Engineer: How does a nanobody grip a surface where greasy side chains sit among charged ones and exposed backbone? It has to cover the first without stripping water from polar groups that get no partner in return. The target is Septum-promoting GTP-binding protein 1.

Target sequence: MVNKNSIPQLNNEVKIKIGLIGDAQVGKTSLMVKYVQNVFDEEYTQTLGVHYLERKINLGSTDVIFSIMDLGGQREFINMLPLVSNRAVAIIFLFDLTRPETLTSIREWYRQARGFNETAIPLLVGTKYDLLVNLDVAYQEEVSKTSMRYAQVMGAPLIFCSTASSINVQKIFKVVIAKAFNLTLRIPEIKDIGDPLLIYKTLGNQPQRQSADYSEHARCRQPEQIRNMTSEH

Starting nanobody: DVQLQASGGGSVQAGGSLRLSCVASQNISIHWPHGWYRQVPGSQRERVALIFGDFKRHAGSVEGRFTISRDNAKNSIYLQMNNLKPEDSAVYYCRAVFESSYWGQGTQVTVSS

Here is the predicted structure of the unmutated complex.
């Protein structure tokens, strides 16, 4: 959590670009808005082109500015994929847990995004977990196992979330910070099928090249706020 | 090690009520999922209720009859079971997540016709 009363030092600011990519109506904008503004809007508004928000996180003597870019999910916006992908530190690939075709689409989204950015940390995020639990148990098991296979191939942490019910939203970005700054994340995983999965130790250990510039300032110090963000205690 | 102590089971006539309790040796965090499961011999353990912060969900077979709740001051998770049916007879296990998943020892529920 960012301490708003902290006095930031300009030479200790690190800007982190995060791309949100996935099909229309999977909740990309909702996740961004929930994380940045802590607001949930049940009414879907189609994202046309690119939507952008920032959130500052204070990590002791270092301020981290998340620049979160949300690409509209309609395929005609593919021409804007380089804008979202270029120089992103992390790309969050979102699918809707209740719509299996949106998971299938991740394969192509990932391939295309990698064409513009080979070093971004991938995360695989399944949305609408609050709705998944109402579906057939066999389906819940199948989508969870399929998601794990996709995440393994992508070298990506796997997280199920719900913006409506505030499930795992903050933890997505804690994983981003830990991976981007090469920090030890000490929060428990959630690995049992049927639960809102949070798997980052055995998934997401793919060697990925990261720019030394954007991670070096933060890695030189492990501020108290980073340790607090990596622990829920 | 975290310990989970389950209790509150017993024998009851159909239509009756029981309240299961699960007491943890540590604080139960609202940021992780906790729940109640049941198992009959020869079958897979199934989840009957999930609680995660303010989010609650119950299996369809018990919806409207069972209610999961949590009391953080007592490190406890409860399952209120109303209008019990013979098919609810099972060993009930609580499950909580701390640094990993922990299971209670189980408490038997037997519902007579």
């Amino acid at each position: 959590m960012v301490n708003k009363n902290s006095i930031p030092q300009l030479n200790n600011e690190v800007k982190i670009k995060i791309g949100l990519i996935g099909d229309a109506q999977v909740g990309k904008t909702s996740l961004m808005v929930k994380y940045v503004q802590n607001v949930f809007d049940e009414e879907y508004t189609q994202t046309l082109g690119v939507h952008y928000l920032e959130r500052k996180i204070n990590l002791g003597s270092t301020d981290v500015i998340f620049s979160i870019m949300d690409l509209g999910g309609q395929r005609e916006f593919i021409n804007m994929l380089p804008l979202v992908s270029n120089r992103a530190v992390a790309i969050i690939f979102l699918f809707d847990l209740t719509r299996p075709e949106t998971l299938t689409s991740i394969r192509e989204w990932y391939r295309q995004a990698r064409g513009f950015n080979e070093t971004a940390i991938p995360l695989l995020v399944g949305t609408k977990y609050d709705l998944l639990v109402n579906l057939d148990v066999a389906y819940q098991e199948e989508v969870s196992k399929t998601s794990m296979r996709y995440a393994q191939v992508m070298g990506a942490p796997l997280i199920f979330c719900s913006t409506a019910s505030s499930i795992n939203v903050q933890k997505i970005f804690k994983v981003v910070i830990a991976k981007a700054f090469n920090l030890t994340l000490r929060i428990p995983e959630i690995k049992d099928i049927g639960d809102p999965l949070l798997i980052y130790k055995t998934l997401g250990n793919q060697p990925q090249r990261q720019s030394a510039d954007y991670s070096e300032h933060a890695r030189c110090r492990q501020p108290e706020q980073i340790r607090n963000m990596t622990s829920e205690h | 090690d975290v310990q989970l102590q389950a209790s509150g089971g017993g024998s009851v006539q159909a239509g009756g009520s029981l309240r299961l309790s699960c007491v943890a040796s540590q604080n139960i965090s609202i940021h992780w999922p906790h729940g109640w499961y049941r198992q009959v011999p020869g079958s897979q353990r199934e989840r009957v209720a999930l609680i995660f912060g303010d989010f609650k969900r119950h299996a369809g077979s018990v919806e409207g009859r069972f209610t999961i709740s949590r009391d953080n001051a007592k490190n406890s998770i409860y399952l209120q079971m109303n209008n019990l049916k013979p098919e609810d007879s099972a060993v009930y296990y609580c499950r909580a997540v701390f640094e990993s998943s922990y299971w209670g020892q189980g408490t038997q529920v037997t519902v007579s016709s």

Analyst: Every structure and outcome here is computed; none of these binders has been made or measured. Numbering runs sequentially along each chain, without an antibody scheme.

Engineer: The first round changes the binder's F to L at position 52 and V to I at position 97. What's the binding verdict?

Analyst: F52, in CDR2, rests against target I167 and P196, while V97, in CDR3, grazes target P188 and E189. The verdict is unfavorable: much weaker predicted binding, with no reliable placement of the binder. Leucine may fill the ring's space poorly, but either substitution could be responsible. The starting sequence remains the working design.

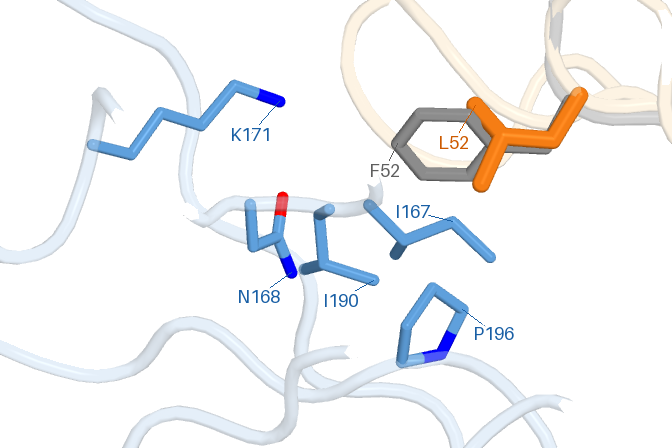
F to L at position 52, overlaid on the earlier pose, with the old side chain gray, the new one orange and target residues including I167 and P196 blue. The close-ups each come from a single predicted structure, whose polar contacts are dashed; only those that persist from model to model count as bonds in the text.

Engineer: Is E to V at position 99 tolerated without loss of predicted affinity?

Analyst: E99, in CDR3, only brushes target P188. No, predicted affinity falls sharply, so E99 stays. The variant has no dependable pose, and that faint original contact doesn't explain why.

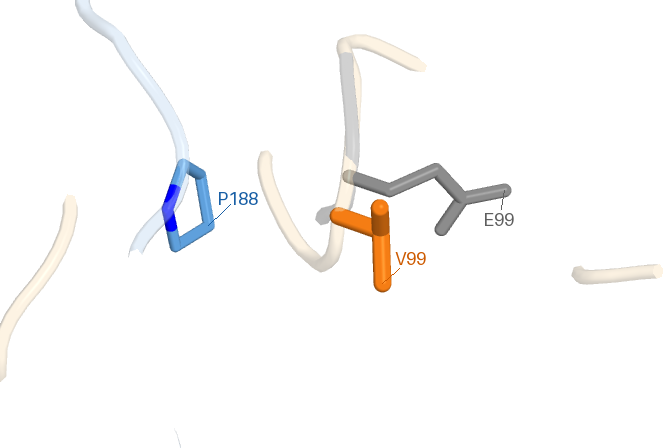
E to V at position 99, beside target P188.

Engineer: Is F to Y at position 55 something I'd regret ordering, binding-wise?

Analyst: F55, in CDR2, nestles among target D130, V133, S165 and I167. Probably; predicted binding gets far worse, and no trustworthy pose emerges. Tyrosine adds only a hydroxyl, so this spot may lack room or a hydrogen-bond partner for it. F55 stays.

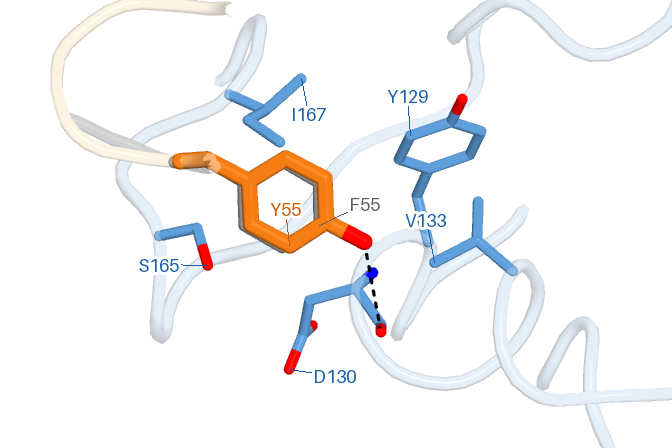
F to Y at position 55, with target D130, V133, S165 and I167.

Engineer: Any binding benefit from L to Y at position 50 with F to L at position 55?

Analyst: L50, also in CDR2, leans on target Y129, next to the patch that binder F55 covers. None. The pair is a large predicted liability and is dropped. Its contacts are uncertain. Crowding at 50 and lost surface at 55 are both plausible, but this round can't separate them.

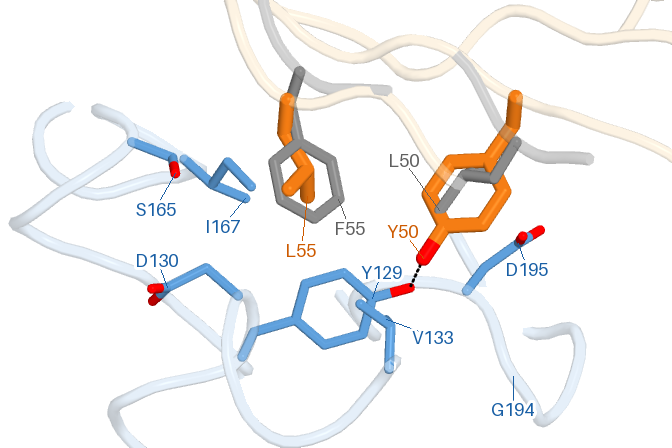
L to Y at position 50 and F to L at position 55, with target Y129, V133 and I167.

Engineer: What's the binding verdict on E to F at position 99?

Analyst: This again replaces the glutamate that skims target P188. Unfavorable: far weaker predicted binding and no settled pose. With valine and phenylalanine both faring badly, the position may need charge or polarity, though no contact shows why. The working design is unchanged.

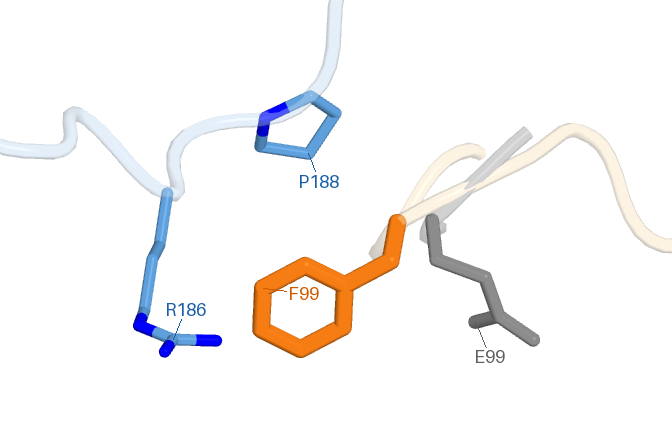
E to F at position 99, near target R186 and P188.

Engineer: Is P to I at position 33 tolerated without loss of predicted affinity?

Analyst: P33, in CDR1, sits against target I190, D195 and P196. No, the computed loss is large, and the binder can't be placed with confidence. Proline is compact and restricts the backbone, so it may shape this loop in a way isoleucine can't. P33 stays.

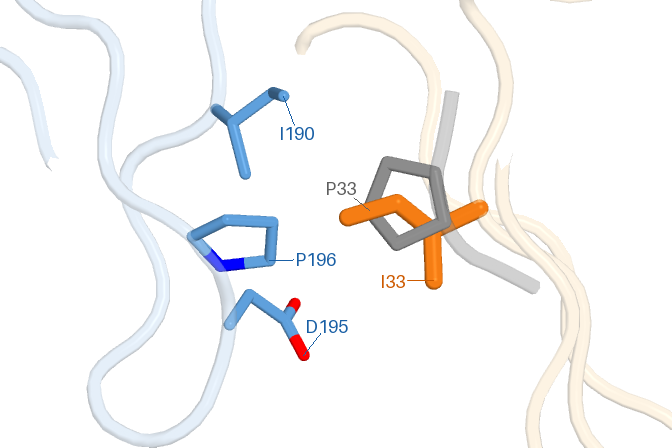
P to I at position 33, with target I190, D195 and P196.

Engineer: Would I regret ordering F to R at position 98?

Analyst: F98, in CDR3, makes only glancing contact with target P188. No, it improves predicted binding, and R98 enters the working design. Arginine touches that proline just as lightly, so the contacts don't explain the gain. Perhaps a hydrophobic ring is unhelpful where it covers so little target.

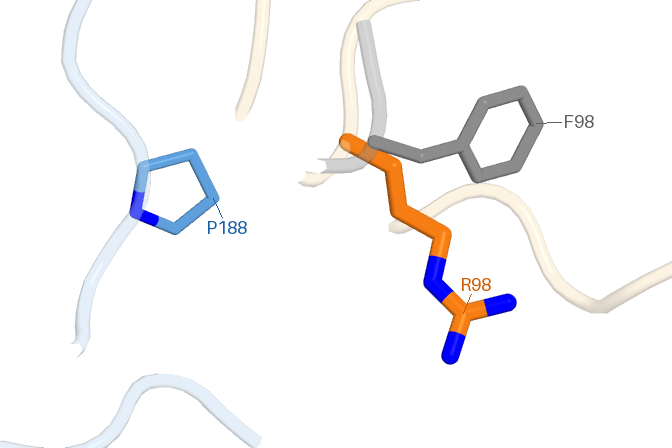
F to R at position 98, beside target P188.

Engineer: Any binding benefit from L to G at position 50?

Analyst: That removes the side chain lying against target Y129. None. It's a predicted liability, so L50 stays. Glycine holds no steady contact, and the interface shifts. Binder Y37 gains a hydrogen bond to target D192, binder R57 meets target G194, and binder R47 moves its hydrogen bond from the backbone of target G194 to that of I193. Meanwhile, binder W32 loses its bond to the backbone of target P188, and binder P33 leaves target P196. The new contacts apparently don't repay the losses.

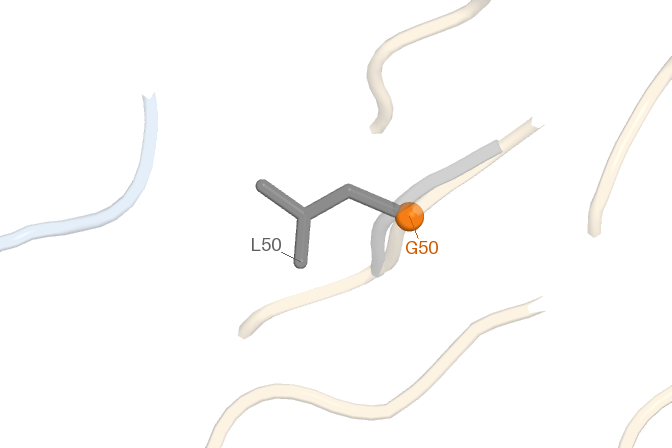
L to G at position 50, with the old binder overlaid on the new pose and no target residue close enough to draw.

Engineer: What's the binding verdict on H to G at position 31 with R to G at position 98?

Analyst: H31, in CDR1, has a backbone hydrogen bond to target K171 and lies against target E232; R98 grazes target P188. Favorable: much stronger predicted binding, and both glycines join the working design. G31 keeps the backbone bond without the E232 contact, while G98 brushes target P188 and E189. Less bulk or greater backbone freedom may let the loops settle, but neither substitution can take the credit alone.

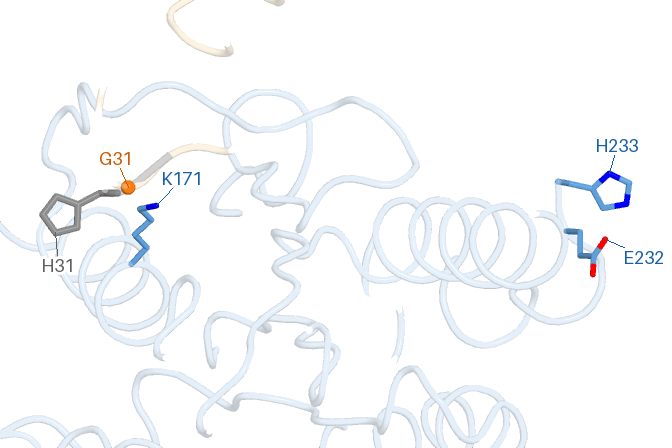
H to G at position 31, with target K171, E232 and H233.

Engineer: Is G to S at position 31, with L to V at position 50, tolerated without loss of predicted affinity?

Analyst: G31 has that backbone bond to target K171, and L50 meets target Y129. No, modelled affinity drops steeply, with no reliable pose, and neither is kept. The shorter valine might fail to reach the tyrosine, although serine could also contribute.

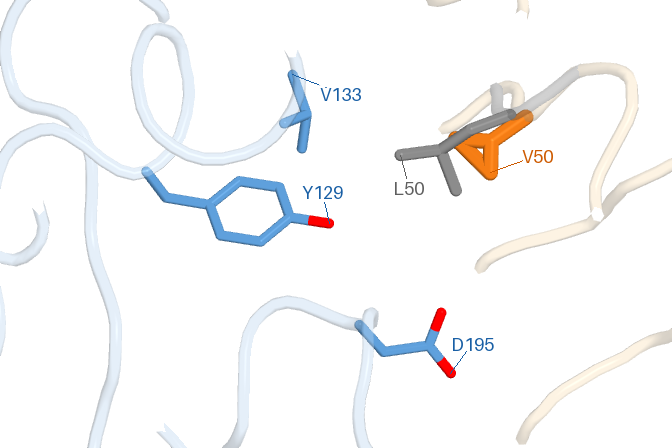
L to V at position 50, overlaid on the earlier pose, with target Y129, V133 and D195.

Engineer: Is S to Y at position 101 something I'd regret ordering?

Analyst: S101, in CDR3, hydrogen-bonds to target D192. No, predicted binding improves, and Y101 is carried forward. It lies against target D192 and hydrogen-bonds to target D195 and the backbone of K191 and D192. Tyrosine's reach and broad ring probably let it engage more of this polar loop than serine can.

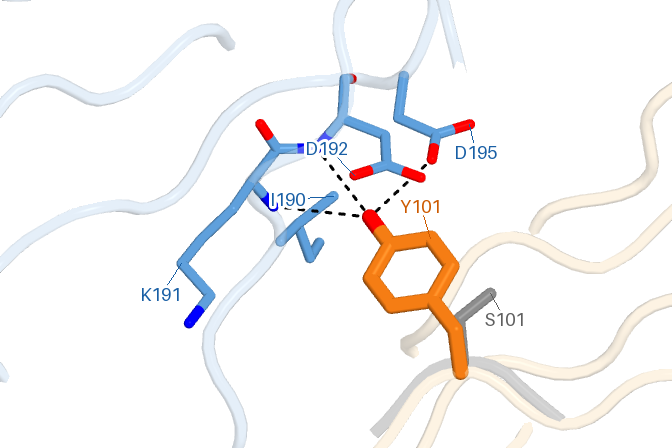
S to Y at position 101, with the old binder overlaid on the new pose, beside target K191, D192 and D195.

Engineer: Any binding benefit from G to D at position 31?

Analyst: The glycine's contact is still its backbone bond to target K171. No predicted benefit and no real harm, so G31 stays. Aspartate keeps that bond but shows no salt bridge to the lysine. A backbone contact can survive a change of side chain, which may be why glycine isn't essential here.

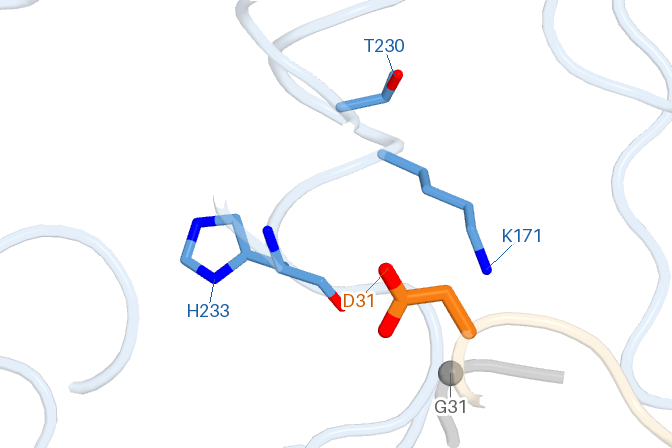
G to D at position 31, with target K171, T230 and H233.

Engineer: What's the binding verdict on G to N at position 31 with P to I at position 33?

Analyst: G31 bonds to target K171, and P33 fits against target I190, D195 and P196. Unfavorable: far weaker computed binding, with no credible pose. The isoleucine is the likelier cause, given its result alone, but asparagine's effect is unresolved. Neither is kept.

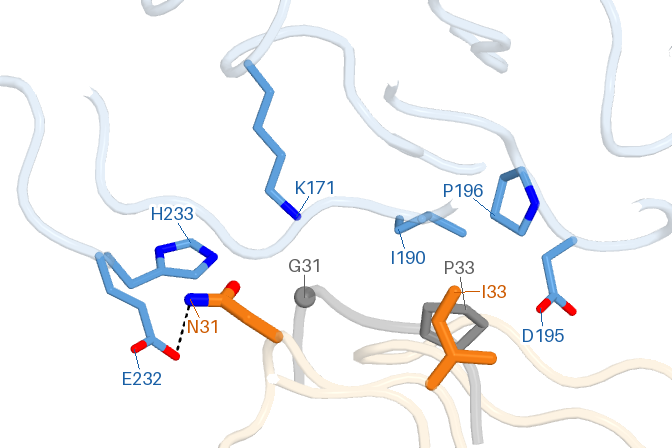
G to N at position 31 and P to I at position 33, with target K171, I190, D195 and P196.

Engineer: In the current working design, is F to Y at position 55 tolerated without loss of predicted affinity?

Analyst: F55 still touches target D130, V133, S165 and I167. No, predicted affinity again falls a long way, so F55 stays. This time tyrosine is placed against target D130 and I167 but loses V133 and S165. That suggests the hydroxyl displaces the ring, a cost the gains elsewhere don't rescue.

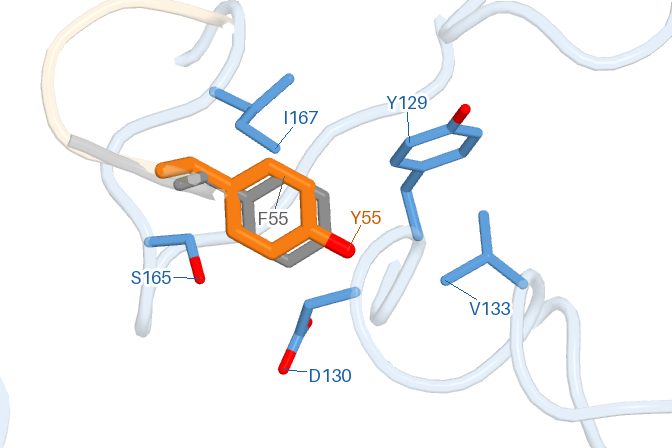
F to Y at position 55, with target Y129, D130, V133, S165 and I167.

Engineer: Would I regret ordering R to K at position 57?

Analyst: R57, in CDR2, lies along target V133 and hydrogen-bonds to target N134. Not really; predicted binding is about the same. Lysine makes both contacts, presumably because it also offers a hydrocarbon stalk ending in a hydrogen-bond donor. The working design keeps R57.

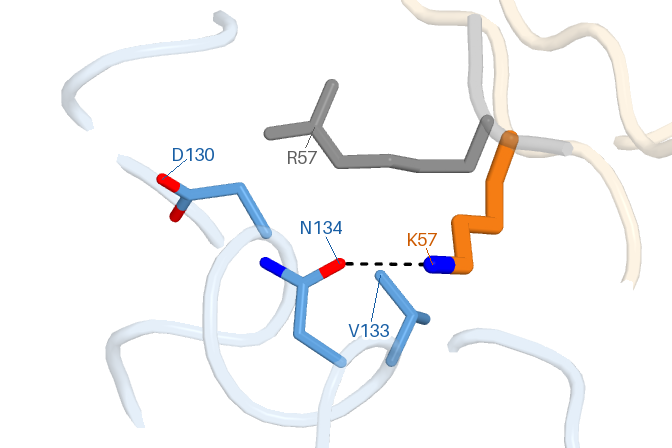
R to K at position 57, with target D130, V133 and N134.

Engineer: Which design comes out best overall?

Analyst: The one carrying H to G at position 31, F to G at position 98 by way of arginine, and S to Y at position 101. Its predicted binding is far better than the starting nanobody's, and its interface is modelled with confidence.

Final nanobody: DVQLQASGGGSVQAGGSLRLSCVASQNISIGWPHGWYRQVPGSQRERVALIFGDFKRHAGSVEGRFTISRDNAKNSIYLQMNNLKPEDSAVYYCRAVGESYYWGQGTQVTVSS

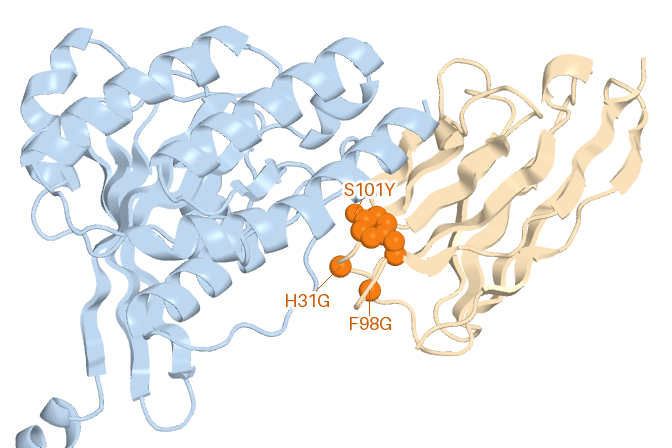
The whole final complex, with the target pale blue, the binder pale orange and side chains that differ from the start as orange spheres.

Engineer: So what does this target want from a binder?

Analyst: The predictions favor closely fitted nonpolar side chains: binder L50 on target Y129, F52 on target I167 and P196, F55 around target V133 and I167, and P33 on target I190 and P196. Binder W32 adds a broad contact with target K171, I187, P188 and I190, though no round varies it.

Around these, they favor hydrogen-bond donors and positive charge. Tyrosine at binder position 101 engages the target loop from K191 to D195, and either arginine or lysine at 57 reaches target N134. Binder R47 and R95, also never varied, form salt bridges with target D195. Glycines at binder positions 31 and 98 do well together, and aspartate serves about equally at 31.

The predictions argue against adding a hydroxyl to binder F55, swapping P33 for isoleucine or stripping away L50's side chain. They also disfavor hydrophobic replacements for binder E99, however little of the target it appears to touch.